Scientist: The target is a DUF4019 domain-containing protein from Gammaproteobacteria.

Target sequence: MKKLFLILTLCVSSAVWANGDSGSGAAKEWLNIVDAGNYIESWKKADSFFKSQLTESKWDAALKGVRAPLGKVISRSELSSKAHSSLPGAPDGEYLVIQYQTEFSNKKTSIETLTLSKSSGQWLPVGYFIK

Starting nanobody, numbered sequentially along the chain: QVQLVESGGGSVQPGESLRLSCQASGRNFGIIGMAWYRQAPGKQRELVARIWSDGSTEYGDSAWGRFTISRDNTRNTVYLQMTSLNVEDTAVYYCNGEVLSRGPILIFRDYWGRGTQVTVSS

The two are predicted to dock like this:
């Protein structure tokens, strides 16, 4: 009786996590960190694969070079969100590739691509670039 | 692919100056840093100077105070201004580019030019 109740409690906990664990929500949270210029924090909040590619300081330098000339975000609209089970150069897994059309104060039209992985149990970034 | 092409090498006398250039070209790349390395005969390749995309720089011991790295972002070109050259500066100078892929997955790669010879002799 009490052991079966513990099993049901675990099922309820899983349902709560599903409601708060959207890839789109995780992407917005991470982009807020980037938009604030907190590039070191954006590295710390990324997936372990992302962190294996370059150091914290190299990432900070890279994003300063990319984002500073663009200025602040004026608007950002999601263009697409596509699930993948594999991506070139990465292990098979659960991925979400999200593209945004973004206006920056110094550039009217840009495309941001943010890729999340769920390998850790949470949607965490494994790639980000702007065109 | 990213291609790096060095130019500006040659033969000079001690005390003279040279300016090396490295032009980057290619598709689907985001250069985060460019550097000059050199390799003298019988020695290991060593860092001379590096410039990051945010404009910050690093210098190797051999270059400190005499060499200056700079970047022209409009031409995707980095320069190494070398002054007060001496015989010990004789080497092949290589351009290096550190690149993040412009794809869904963050992929870090190094690219190297073929090098340009600098010869300092009296």
């Amino acid at each position: 009786m009490k052991k079966l109740f513990l099993i049901l409690t675990l099922c309820v906990s899983s349902a709560v996590w599903a409601n708060g664990d959207s890839g789109s929500g995780a992407a917005k949270e991470w982009l807020n960190i980037v938009d604030a210029g907190n590039y070191i924090e954006s590295w710390k909040k990324a997936d372990s694969f992302f962190k294996s590619q370059l150091t914290e300081s190299k990432w900070d330098a890279a994003l300063k070079g990319v984002r500073a000339p663009l200025g602040k975000v004026i608007s950002r609209s999601e263009l697409s969100s596509k699930a993948h089970s594999s991506l070139p150069g990465a292990p098979d897994g659960e991925y979400l590739v999200i593209q945004y059309q973004t206006e920056f104060s110094n550039k009217k039209t840009s495309i941001e691509t943010l890729t999340l992985s769920k390998s850790s149990g949470q949607w965490l970034p494994v790639g980000y670039f702007i065109k | 692919q990213v291609q790096l092409v060095e130019s500006g090498g040659g033969s000079v006398q001690p005390g003279e100056s040279l300016r090396l250039s490295c032009q980057a070209s290619g598709r689907n790349f985001g250069i985060i840093g460019m550097a000059w390395y050199r390799q003298a005969p019988g020695k290991q390749r060593e860092l001379v100077a590096r410039i990051w995309s945010d404009g910050s720089t690093e210098y190797g011991d051999s270059a400190w105070g005499r060499f200056t790295i700079s970047r022209d972002n409009t031409r995707n070109t980095v320069y190494l201004q070398m002054t007060s050259l001496n015989v010990e500066d004789t080497a092949v100078y290589y351009c290096n580019g550190e690149v993040l892929s412009r794809g869904p997955i963050l992929i870090f790669r190094d690219y190297w030019g073929r090098g340009t010879q600098v010869t300092v002799s009296s």

Colleague: Nothing here is measured; the structures and outcomes are all computed predictions.

Scientist: Say we put I32M and I105L into the binder. Gain, loss, or no real change in binding?

Colleague: A predicted loss. In the starting design, Ile32 in CDR1 touches the target's Ala62, while Ile105 in CDR3 sits against its Phe49, Leu87, Ala90, Tyr95 and Val126. The variant has no reliable pose, so neither change can be singled out. We keep the starting design.

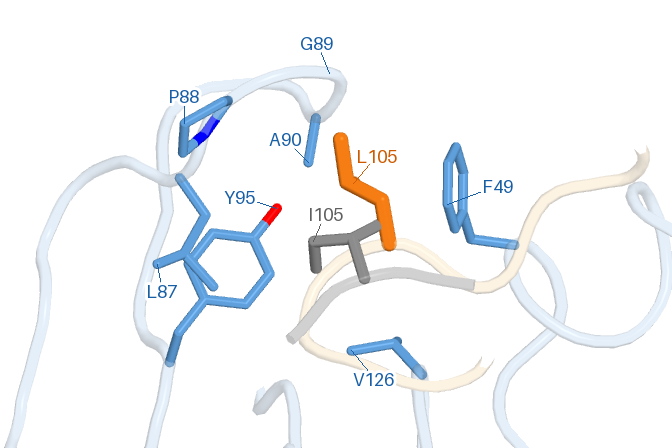
I105L laid onto the earlier pose near target Phe49, Leu87 and Val126, with the old side chain gray, the new one orange and target residues blue. Here and below, any dashes link polar atoms that lie close in one sampled model; a bond that most other predictions lack is treated as absent in the text.

Scientist: Would I32L, R102L, I105A and L106I together hurt binding?

Colleague: Yes, they're predicted to hurt badly, and no convincing pose emerges. The binder's Arg102 only grazes target Phe129, but its Leu106 lies against Phe50, Gln53 and Leu54 and makes a backbone hydrogen bond with Val126. Alanine at 105 may give up too much hydrophobic surface, though the changes can't be separated. All are dropped.

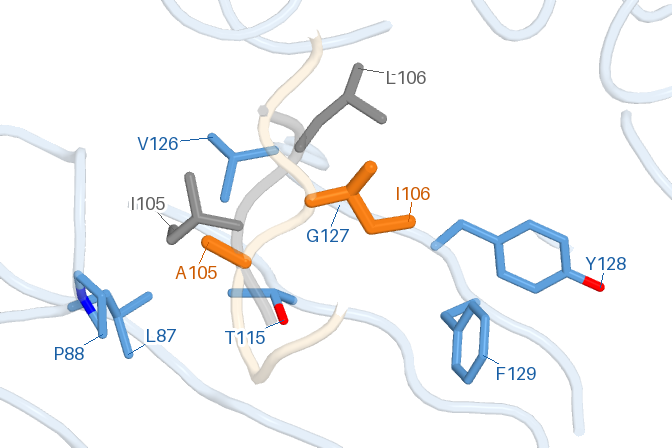
L106I and I105A near target Leu87, Val126 and Phe129.

Scientist: Characterise the effect of G30F with I105V.

Colleague: Favourable: modelled binding improves. In CDR1, Gly30 has no lasting contact, whereas Phe30 rests on the target's helical Ala62 and Val66. Val105 keeps target Phe49, Leu87 and Ala90 but loses Tyr95 and Val126. The binder's Ile107 gains Phe49 and Gly89, and its Pro104 leaves Val97. The ring plausibly helps by covering nonpolar surface, but the credit belongs to the pair. This becomes the best design so far.

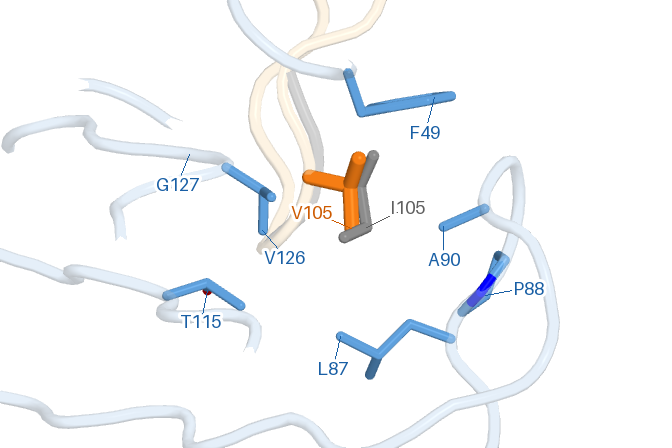
I105V near target Phe49, Leu87 and Ala90.

Scientist: How's binding affected by W52T?

Colleague: Negatively, in the prediction. Trp52 in CDR2 leans on the target's Lys58 and Ala61, while threonine merely brushes Ala61. It's probably too short to replace the broad ring in this pose, so tryptophan stays.

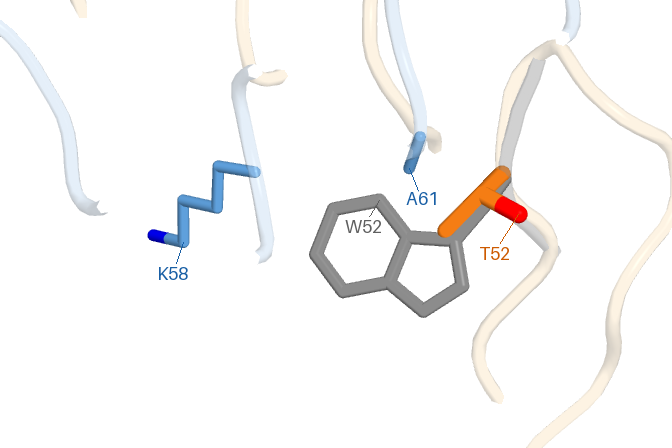
W52T beside target Lys58 and Ala61.

Scientist: Does L100Y with V105M favour binding or disfavour it?

Colleague: It's predicted to disfavour it. In CDR3, Leu100 touches target Leu54, and Val105 sits against Phe49, Leu87 and Ala90. Both replacements are larger and might crowd those spots, but without a dependable pose that's a guess. Neither is kept.

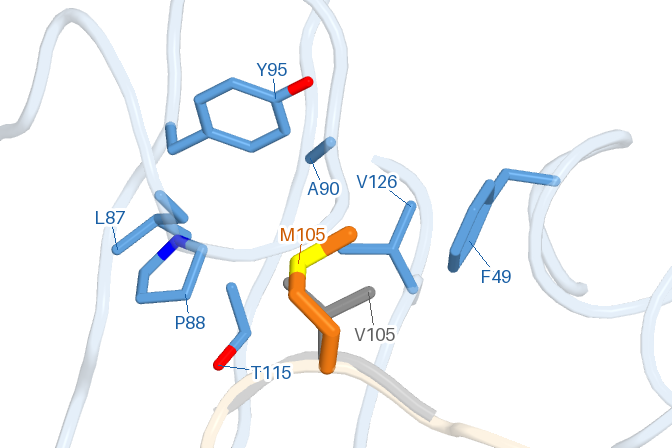
V105M near target Phe49, Leu87 and Ala90.

Scientist: Would N28V be a gain or a loss?

Colleague: A large predicted gain, although neither asparagine nor valine at this CDR1 position holds a contact with the target. Its neighbour Phe29 now settles on target Val66, Phe129 and Ile130. Meanwhile CDR2 loosens: Trp52 leaves target Lys58, and Ser53 and Asp54 lose their hydrogen bond and packing with Ala61. I'd infer that valine reshapes CDR1 so Phe29 can reach that hydrophobic patch. This is now the best design so far.

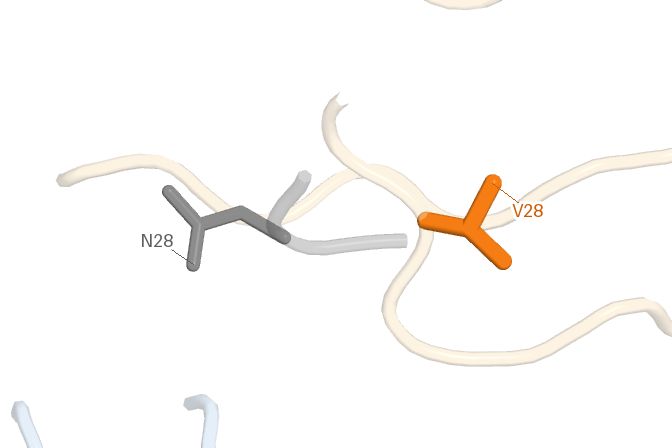
N28V, with the old binder laid onto the new pose and no target residue near enough to draw.

Scientist: Suppose we introduce L106P. Gain, loss, or no real change?

Colleague: A heavy predicted loss. Leu106 nestles against target Phe50, Gln53, Leu54 and Trp59 and pairs its backbone with Val126. Proline gives all that up and touches only Gly127. The binder's Phe29 also loses target Ile130, and its Val105 loses Phe49. Proline has neither leucine's reach nor a backbone NH to donate, which likely explains the damage. Leucine stays.

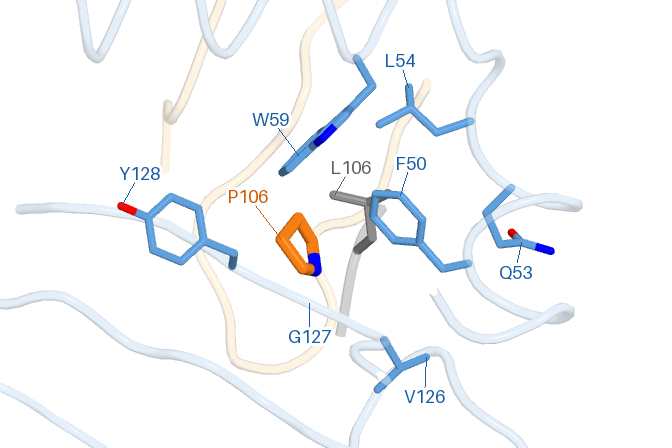
L106P near target Phe50, Trp59, Val126 and Gly127.

Scientist: Would L100F hurt how the binder sticks?

Colleague: Yes, it's expected to. Leu100 here touches target Trp59. Phenylalanine reaches Leu54, Lys58 and Ala62 as well, while the binder's Leu106 loses target Gln53. The ring may disturb nearby packing, but the contacts don't clearly explain the result. Touching more isn't necessarily better, and we keep leucine.

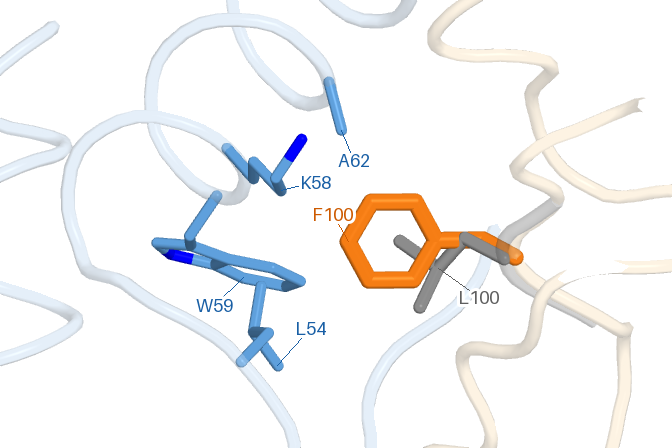
L100F among target Leu54, Lys58, Trp59 and Ala62.

Scientist: How would you characterise F29V?

Colleague: Strongly unfavourable: predicted binding suffers. Phe29 bridges Val66 on a target helix and Phe129 and Ile130 on a strand. With valine, the complex has no trustworthy pose. Being hydrophobic apparently isn't enough, and the ring's span seems to matter. The change is dropped.

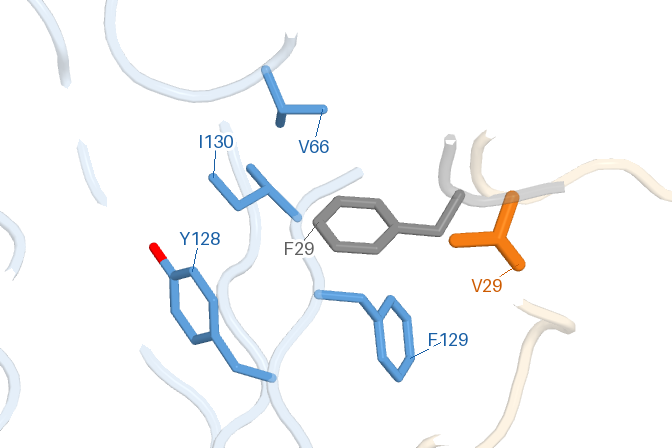
F29V near target Val66, Phe129 and Ile130.

Scientist: How's binding affected by F29Y plus L100D?

Colleague: Very negatively, by prediction. Tyr29 keeps target Phe129 but loses Val66 and Ile130, and Asp100 gives up leucine's contact with Trp59 without finding another. The pose shifts, bringing the binder's Trp52 back to target Lys58 and taking its Phe30 off Gly65, among other exchanges. A hydroxyl and a charge are both costly to bury against nonpolar surface, so either could be responsible. Neither goes forward.

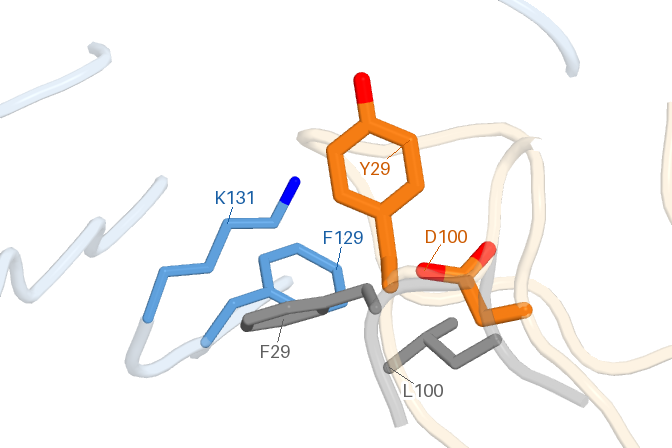
F29Y and L100D near target Phe129 and Lys131, with the old binder laid onto the new pose.

Scientist: Do L100N and L106Y favour binding or disfavour it?

Colleague: They strongly disfavour it in the model. Asn100 leaves target Trp59 and only skims Phe129. Tyr106 keeps the Val126 backbone bond, loses Gln53, spreads onto Gly127, Tyr128 and Phe129, and hydrogen bonds to Tyr128's backbone. But the pose moves, and the binder's Phe29 comes off target Val66 and Ile130. That may outweigh the additions. Both leucines stay.

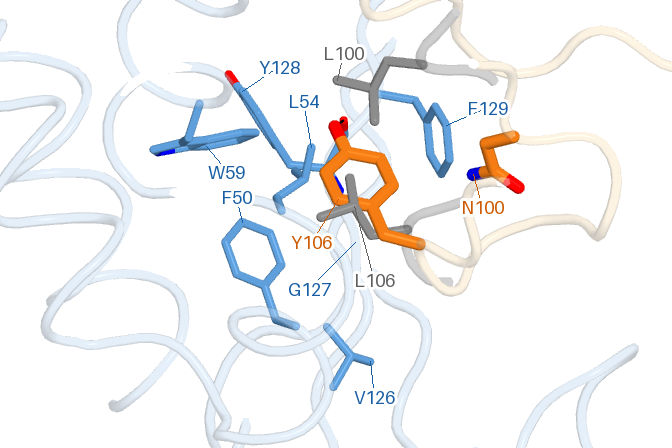
L106Y and L100N near target Trp59, Val126, Tyr128 and Phe129.

Scientist: Is V105P a gain or a loss?

Colleague: A big predicted loss. Val105 sits against target Phe49, Leu87 and Gly89, and with proline no pose can be trusted. Its rigid backbone may distort CDR3 just beside the binder's Leu106 and its backbone bond. We stay with valine.

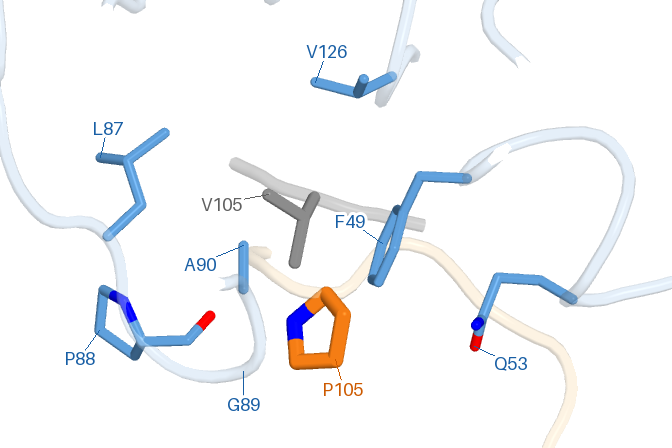
V105P laid onto the earlier pose near target Phe49, Leu87 and Gly89.

Scientist: Say we make I107L. Gain, loss, or no real change?

Colleague: No real change is predicted. Either residue at this CDR3 position just grazes target Gln53, so the swap probably has little to disturb. It isn't adopted.

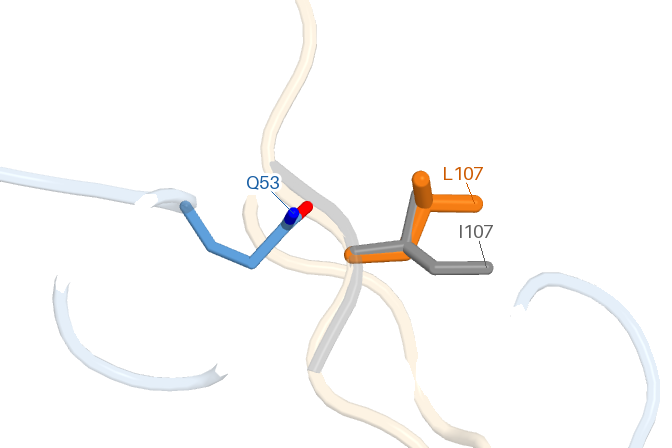
I107L beside target Gln53.

Scientist: Would F29I, S53M, R102Y and L106V hurt?

Colleague: Yes, severely, the prediction says. The binder's Ser53 hardly reaches target Ala61, and its Arg102 lies on Phe129. Its Phe29 and Leu106 each cover a hydrophobic patch, and both shrink here. That's a plausible cause, but there's no reliable pose to check it against. None is kept.

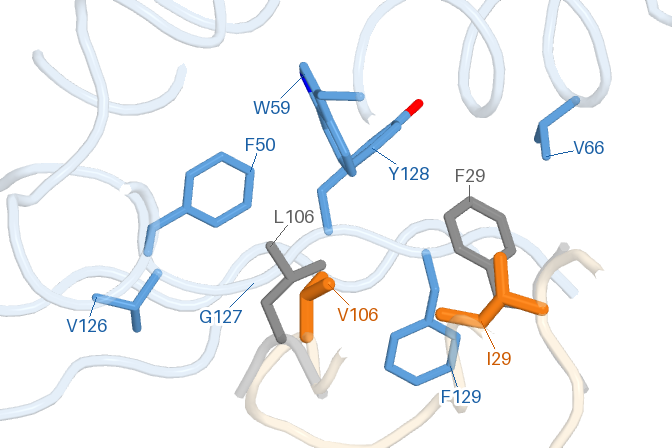
L106V and F29I near target Phe50, Trp59, Val66 and Phe129.

Scientist: Characterise the effect of F29A with L106I.

Colleague: Very unfavourable: computed binding drops. Ile106 preserves leucine's packing and the backbone bond to target Val126, whereas Ala29 loses Phe129 and Ile130 and scarcely reaches Val66. The binder's Leu100 also leaves target Trp59, and its Pro104 leaves Leu87. I suspect the missing ring, given F29V, though isoleucine isn't cleared. We drop both.

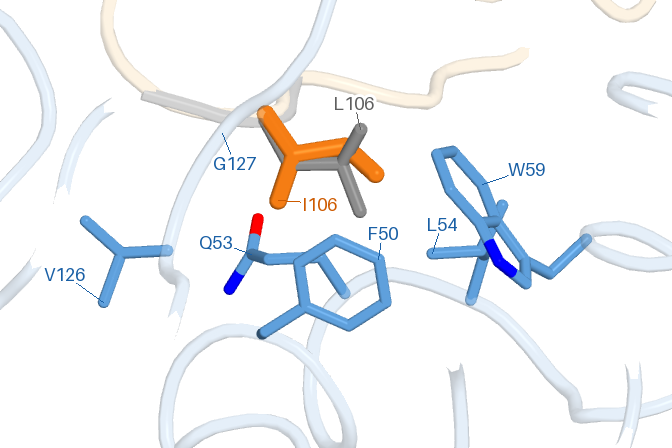
L106I near target Phe50, Leu54, Trp59 and Val126.

Scientist: How's binding affected by F29W, L100W, R102I and G103M?

Colleague: It's predicted to fall sharply. Trp29 keeps target Val66 and Phe129 and adds Trp59 and Tyr128, but loses Ile130. Trp100 adds Leu54, Ile102 stays on Phe129, and Met103 reaches Pro88 where glycine only brushed Phe129. However, the binder's Leu106 loses target Gln53 and its Phe108 loses Leu54. Extra bulk or the loss of glycine's flexibility might strain the loops, but the contacts don't settle it. All are discarded.

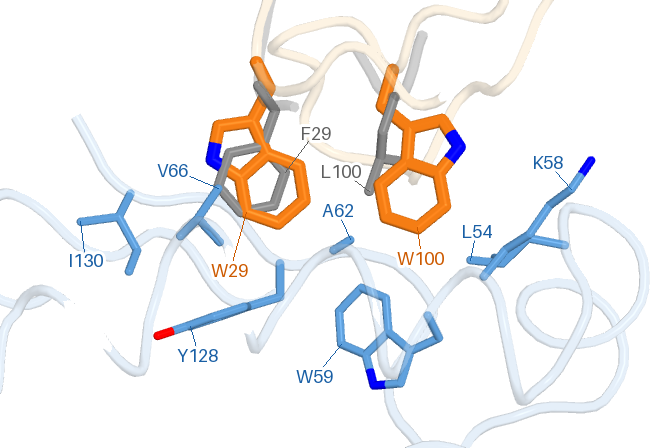
F29W and L100W near target Leu54, Trp59, Val66 and Tyr128.

Scientist: Do W52T, V105L, I107Q and F108L favour binding or disfavour it?

Colleague: They're predicted to favour it. Leu105 keeps valine's contacts with target Phe49, Leu87 and Gly89 and adds Ala90 and Val126. Gln107 still only grazes Gln53, and Leu108 keeps Leu54 while releasing Lys58. Unlike in round four, Trp52 has no steady contact to lose, which may be why threonine is now tolerated. Fuller packing at 105 could help, but no change is isolated, and leucine there was also part of round one's loss. The whole set enters the best design so far.

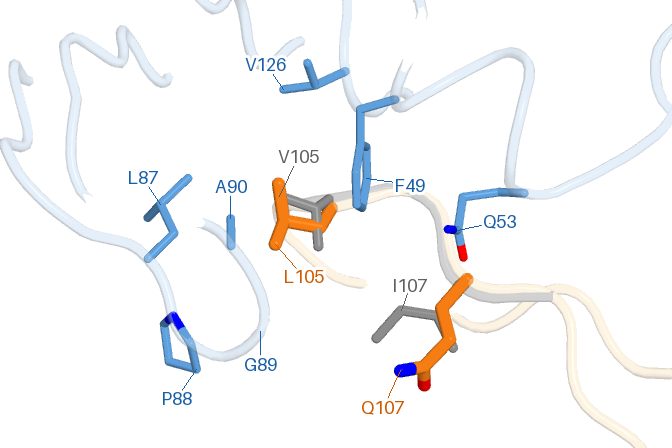
V105L and I107Q near target Phe49, Gln53, Leu87 and Val126.

Scientist: Would P104Y with L105V be a gain or a loss?

Colleague: Neither, as predicted. Tyr104 keeps proline's contact with target Leu87 and its backbone bond to Thr115, adding Val97 and Thr113. Val105 gives up Gly89 and Val126. The two may offset each other, and the pair isn't adopted.

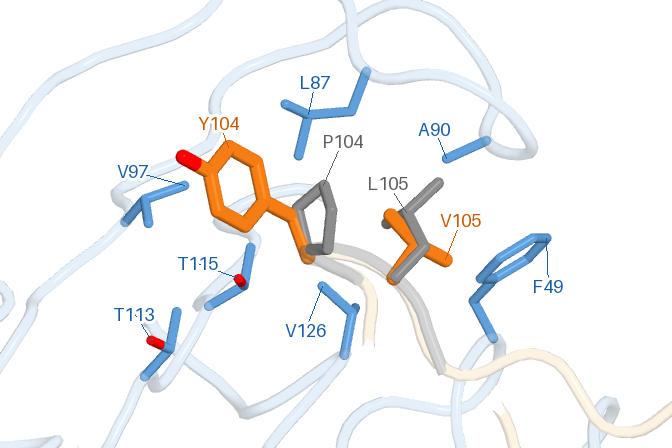
L105V and P104Y near target Phe49, Leu87, Val97 and Thr115.

Scientist: Which design comes out best overall?

Colleague: The one from round seventeen, with a confidently modelled interface and far better predicted binding than the start. It carries N28V, G30F, W52T, I105L, I107Q and F108L.

Final sequence: QVQLVESGGGSVQPGESLRLSCQASGRVFFIIGMAWYRQAPGKQRELVARITSDGSTEYGDSAWGRFTISRDNTRNTVYLQMTSLNVEDTAVYYCNGEVLSRGPLLQLRDYWGRGTQVTVSS

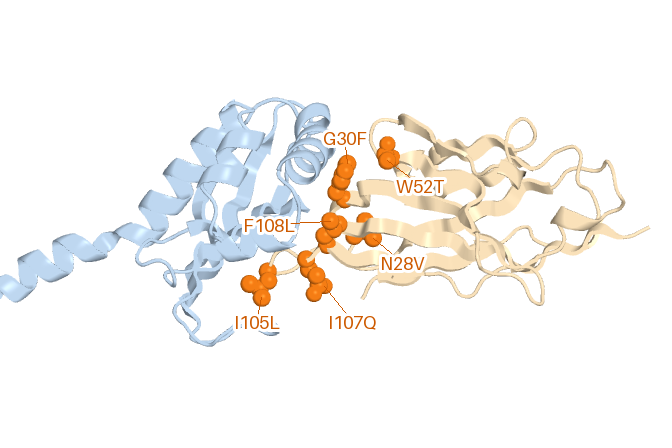
The whole final complex, with the target pale blue, the binder pale orange and side chains that differ from the start as orange spheres.

Scientist: So what does this target want from a binder?

Colleague: The predictions favour hydrophobic side chains of the right size on CDR1 and CDR3. In CDR1, that means Phe29 across target Val66, Phe129 and Ile130, apparently positioned with help from Val28, and Phe30 on the helix around Ala62.

In CDR3, they favour Leu106 against target Phe50, Leu54 and Trp59, a branched aliphatic residue such as leucine or valine at 105 by Phe49 and Leu87, and Leu100 by Trp59. The binder's 104 and 106 make backbone bonds to target Thr115 and Val126, and its Glu98 forms a salt bridge with Lys58, though no round tests that. Binder positions 52 and 107 look tolerant in the final pose.

The predictions argue against proline at 105 or 106, against replacing Phe29, and against aromatic or polar residues at 100, although much of that evidence comes from combined changes. Extra contacts aren't worth pursuing if they dislodge these anchors.